# Substitutions in a nanobody against a four-helix bundle protein

The target was a four-helix bundle protein from Eubacteriales, and the sequence used may represent one domain of it.

Target sequence: MSVKSYKELLVWQKAMLLTEETYRLAKLLPREELYALSGQMRRAAVSIPSNIAEGQARSSTKEFVNFLSIARGSTAELETQLTICVRLKYLQQSQTGPALSLCSEVGKMLNALIGKLSAAH

The binder was a 124-residue nanobody (VHH).

Starting sequence: QVQLQESGGGLVQAGGSLRLSCAASEHTFSSAVMGWFRQAPGKEREFVAAILVGFSFTYYADSVKGRFTISRDNAKRTQYLQMSSLKPEDTAVYYCAADADDYGSIHPDDFDYWGQGTQVTVSS

The site comprised the target's N-terminal loop (M1 to L9), the helix from L10 to L17, and a C-terminal helical stretch from E105 to A120. Numbering is sequential along each chain and follows no antibody scheme. All structures and binding outcomes here were computed, and none was measured.

## F55I

Replacing CDR2 residue F55 with isoleucine greatly reduced predicted binding relative to the starting design. The phenylalanine had rested against target K108 and M109, whereas the candidate could not be placed reliably. In this sequence, the smaller side chain may have left too little contact with that helix.

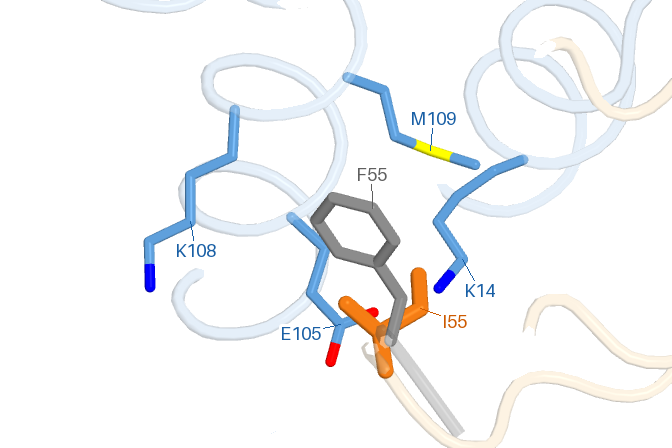
F55I is overlaid on the earlier pose near target K14, E105, K108 and M109, with the old side chain gray, the new one orange and target residues blue. Each close-up shows one of several predicted models, with close polar atoms joined by dashes; the text follows the consensus of the predictions, so the two can differ.

## H107S

H107S, in CDR3, brought a large predicted loss. The histidine had lain along target S2, V3, K4 and E8. Serine was probably too short to cover that loop, and no dependable complex emerged.

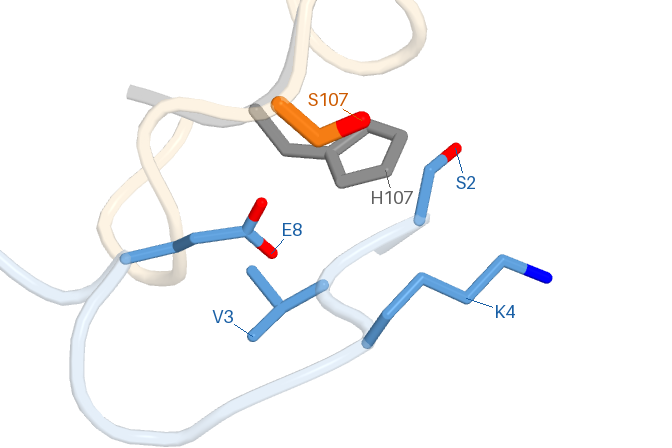
H107S is superimposed on the earlier pose beside target S2, V3, K4 and E8.

## I106Y

With I106Y in CDR3, predicted binding was much weaker. The isoleucine had touched target E8 and L10 while forming a backbone-to-backbone hydrogen bond with E8. The candidate's placement was uncertain, perhaps because a bulky ring could not fit where the two backbones met.

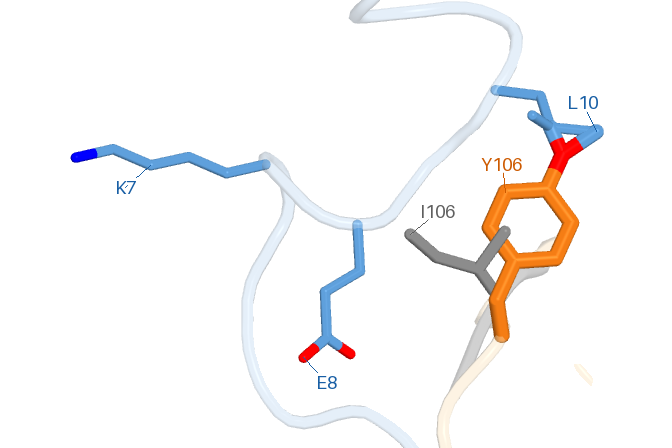
I106Y is shown with target K7, E8 and L10.

## L52Y

The CDR2 substitution L52Y improved predicted binding. Tyrosine kept the leucine's contacts with target L10 and M109. Elsewhere, binder F57 gained contact with target M109, and binder D109 lost contact with target S2. The broader ring may have filled this hydrophobic patch more completely. This candidate became the current lead.

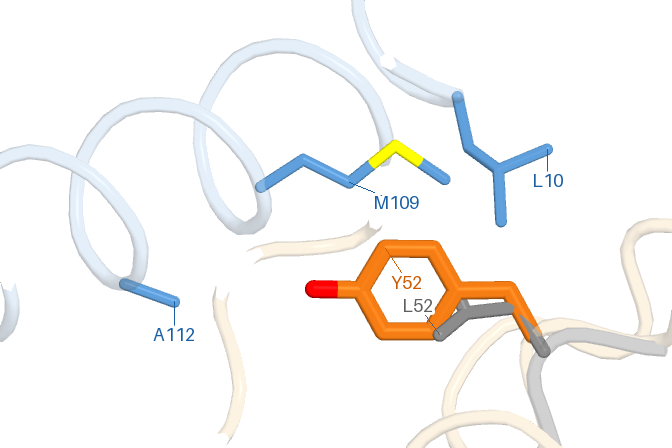
L52Y appears beside target L10, M109 and A112.

## A100P

Adding A100P to the L52Y lead was predicted to impair binding severely. This CDR3 alanine had made no consistent target contact, so lost contacts could not explain why the candidate lacked a reliable pose. Proline restricts the backbone and may have altered the loop's shape in this sequence.

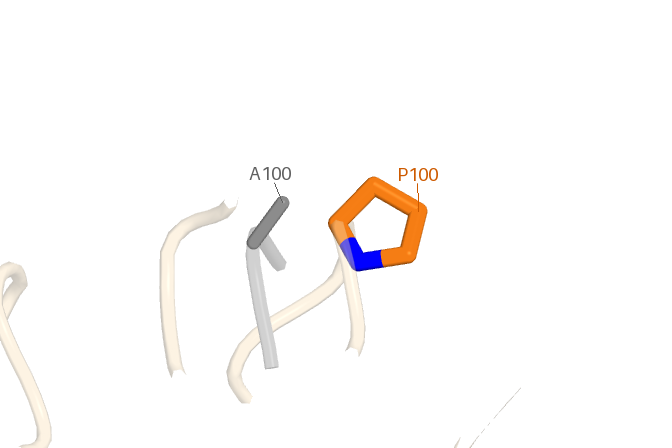
A100P is shown with no target residue near enough to draw.

## S105N

Predicted binding fell sharply with S105N. The CDR3 serine had only grazed target V3 and E8, yet the asparagine candidate had no well-defined placement. Its neighbors, binder G104 and I106, both hydrogen-bonded to the target backbone, so a larger residue between them may have disturbed that pairing.

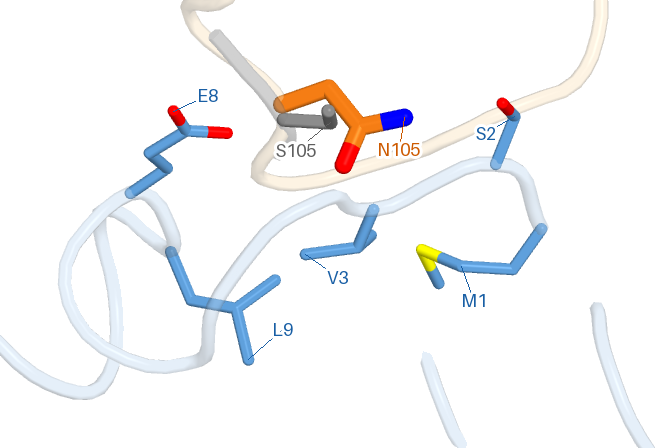
S105N is shown among target M1, S2, V3, E8 and L9.

## V33S

V33S, in CDR1, produced a large predicted loss. Valine had been one of several binder side chains surrounding target L10. A small polar serine would cover that leucine poorly, which may explain why the complex was no longer modelled with confidence.

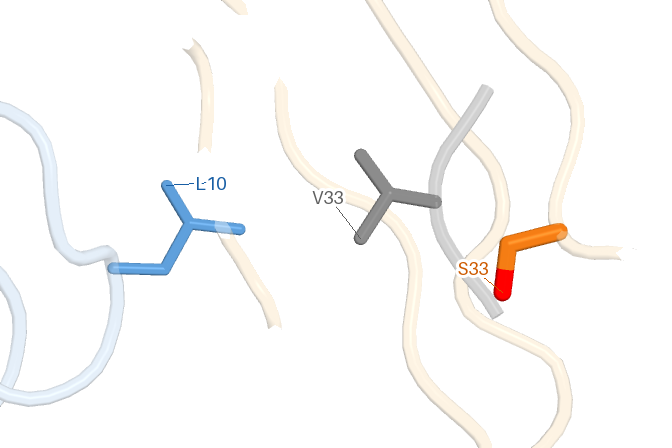
V33S appears next to target L10.

## F57M/Y103F

Together, F57M and Y103F strongly reduced predicted binding. In the current lead, CDR2 residue F57 touched target L10, Q13, K14, L17 and M109, while CDR3 residue Y103 met target M1, L113, K116 and L117. The candidate gave no trustworthy pose. Losing the ring at 57, the hydroxyl at 103, or both could have been responsible.

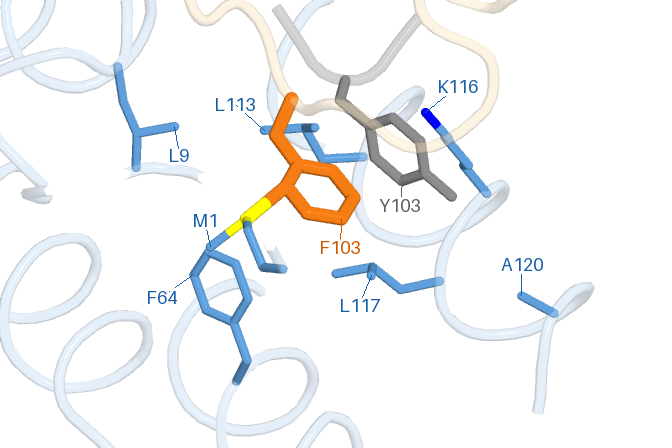
Y103F is shown with target residues including M1, L113, K116 and L117.

## F55I on the L52Y lead

Made alongside binder Y52, F55I improved predicted binding. Isoleucine retained the contact with target M109, gave up K108 and reached K14 and E105, thereby touching both helices. Binder F57 lost its contact with target M109.

Only L52Y distinguished this candidate from the earlier F55I candidate, so the effect depended on position 52. The tyrosine may have supplied enough support around target M109 for a smaller residue at 55 to settle differently. The current lead now carried L52Y/F55I.

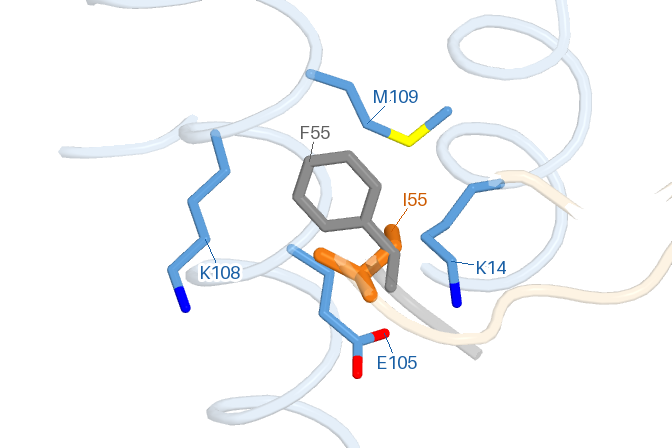
F55I is shown with target K14, E105, K108 and M109.

## G104F/I106L

The CDR3 pair G104F/I106L left predicted binding far weaker. Binder G104 and I106 had formed main-chain hydrogen bonds with target L10 and E8, respectively, and the candidate could not be positioned reliably. A ring in place of glycine may have crowded this close approach, although leucine's different branching could also have mattered.

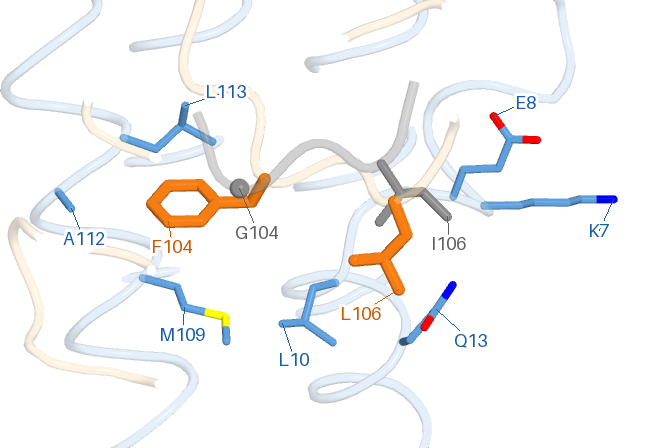
G104F and I106L appear with target residues including E8, L10, M109 and L113.

## G104F/D110Q

G104F/D110Q was predicted to impair binding greatly. Binder G104 had paired with the backbone of target L10, while D110, also in CDR3, had touched target M1 and S2 and hydrogen-bonded to the side chain and backbone of S2. No convincing complex was obtained. Both G104F candidates fared badly, which cast suspicion on the phenylalanine without isolating its effect.

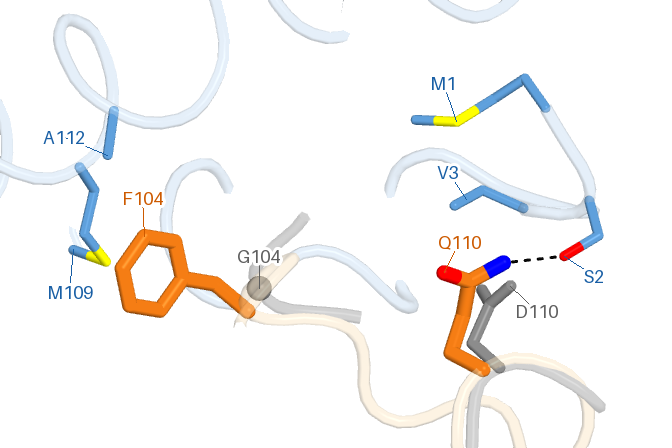
G104F and D110Q are shown with target M1, S2, V3, M109 and A112.

## Y52V/F57I

A large predicted loss followed Y52V/F57I. Binder Y52 had covered target L10 and M109, and binder F57 had lain across target L10, Q13, K14 and L17. The replacements were still hydrophobic, but the pose became uncertain, suggesting that size or ring shape mattered at one or both positions.

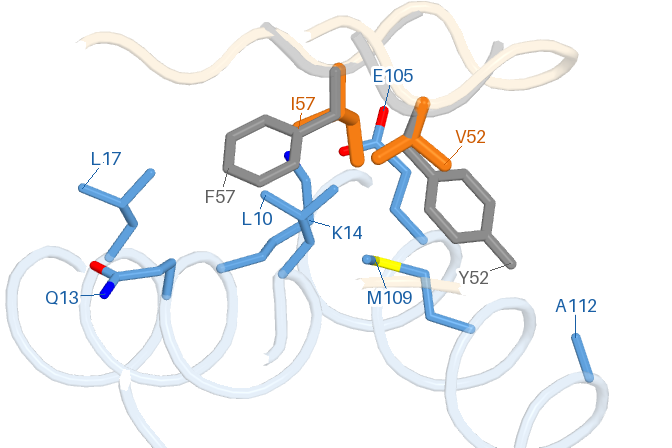
Y52V and F57I are overlaid on the earlier pose near target L10, Q13, K14, L17 and M109.

## Y52V/Y103V

Predicted binding was also greatly reduced by Y52V/Y103V. One tyrosine had met target L10 and M109, and the other target M1, L113, K116 and L117. Valine probably lacked the reach for one or both surfaces, but the candidate had no reliable placement and neither substitution was tested alone.

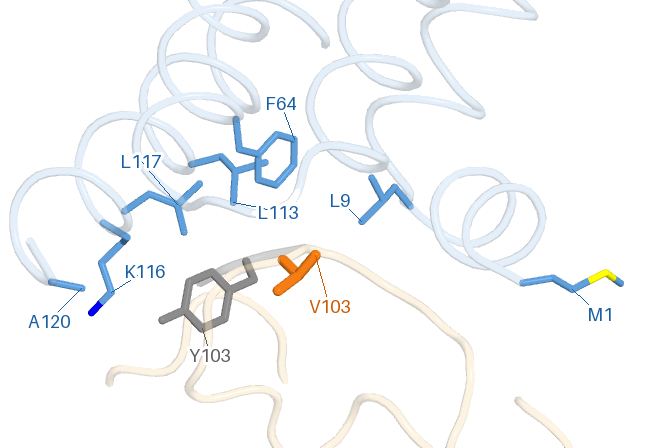
Y103V is shown with target residues including M1, L113, K116 and L117.

## S30N/A100P

Combining S30N in CDR1 with A100P in CDR3 gave a predicted gain. Neither position contacted the target consistently before or after, but binder D102 gained contact with target A112, suggesting an indirect adjustment of CDR3.

A100P had caused a large predicted loss when the lead carried only L52Y. This candidate also had N30 and I55, so either might have accommodated the proline, and the gain could not be assigned to one substitution. The current lead became S30N/L52Y/F55I/A100P.

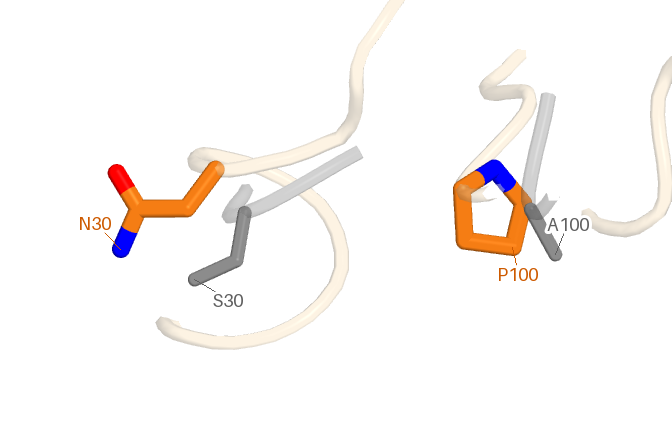
S30N and A100P are shown with no target residue close enough to include.

## F57V/D110N

F57V/D110N made predicted binding much weaker. Binder F57 had spanned target L10, Q13, K14 and L17, and binder D110 had held target M1 and S2, with hydrogen bonds to S2. Valine offered less surface, and asparagine removed a negative charge near the target's N-terminus. Either change might explain why the pose was no longer well defined.

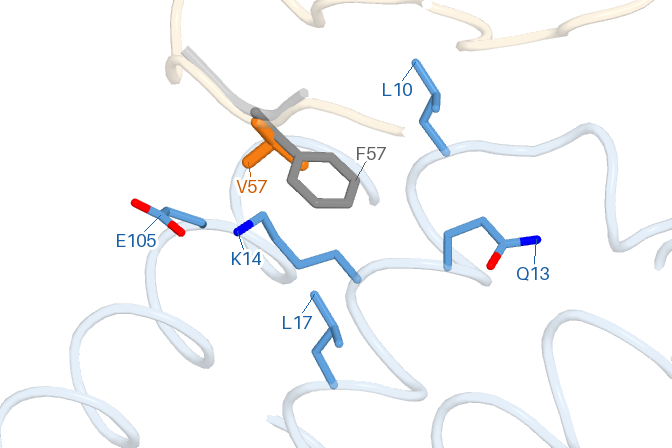
F57V is superimposed on the earlier pose beside target L10, Q13, K14, L17 and E105.

## G104S

G104S reduced predicted binding, though less severely than the other losses. Serine preserved the backbone pairing with target L10 and added hydrogen bonds to the backbone of target L10 and V11, while binder I55 lost contact with target K14. Fitting even a small side chain here may have cost more than the new bonds returned. The current lead was retained.

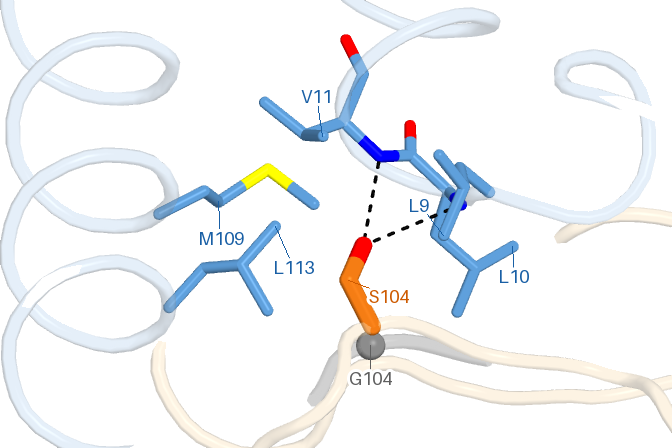
G104S is shown with target L9, L10, V11, M109 and L113.

## The resulting design

The best design was S30N/L52Y/F55I/A100P, with much stronger predicted binding than the starting nanobody. Its confidently modelled interface also included a salt bridge between binder D101 and target K116.

Final sequence: QVQLQESGGGLVQAGGSLRLSCAASEHTFNSAVMGWFRQAPGKEREFVAAIYVGISFTYYADSVKGRFTISRDNAKRTQYLQMSSLKPEDTAVYYCAADPDDYGSIHPDDFDYWGQGTQVTVSS

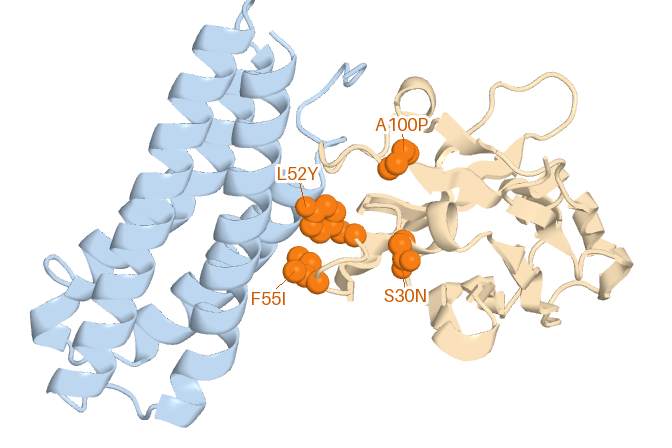
The final complex shows the target in pale blue and the binder in pale orange, with S30N, L52Y, F55I and A100P as orange spheres.

## What this target wants from a binder

The predictions favored hydrophobic and aromatic cover around target L10 and M109. On the binder, this meant valine at 33, tyrosine at 52 and the rings of F57 and Y59, the latter untested but hydrogen-bonded to target Q13. Binder Y103 supplied another large ring against target L113, K116 and L117.

Along the target's N-terminal segment, they favored close backbone pairing through binder G104 and I106, with a small serine between them. Binder H107 provided reach across the loop, and D110 provided hydrogen bonds to target S2.

Candidates that added bulk at binder positions 104 to 106, put serine at 33 or 107, or trimmed the aromatic residues at 52, 57 or 103 were disfavored, although those trims were only tested in pairs. Binder I55 was favored only once Y52 was present, and P100 only in the design that also carried N30 and I55, so the predictions supported keeping these substitutions together.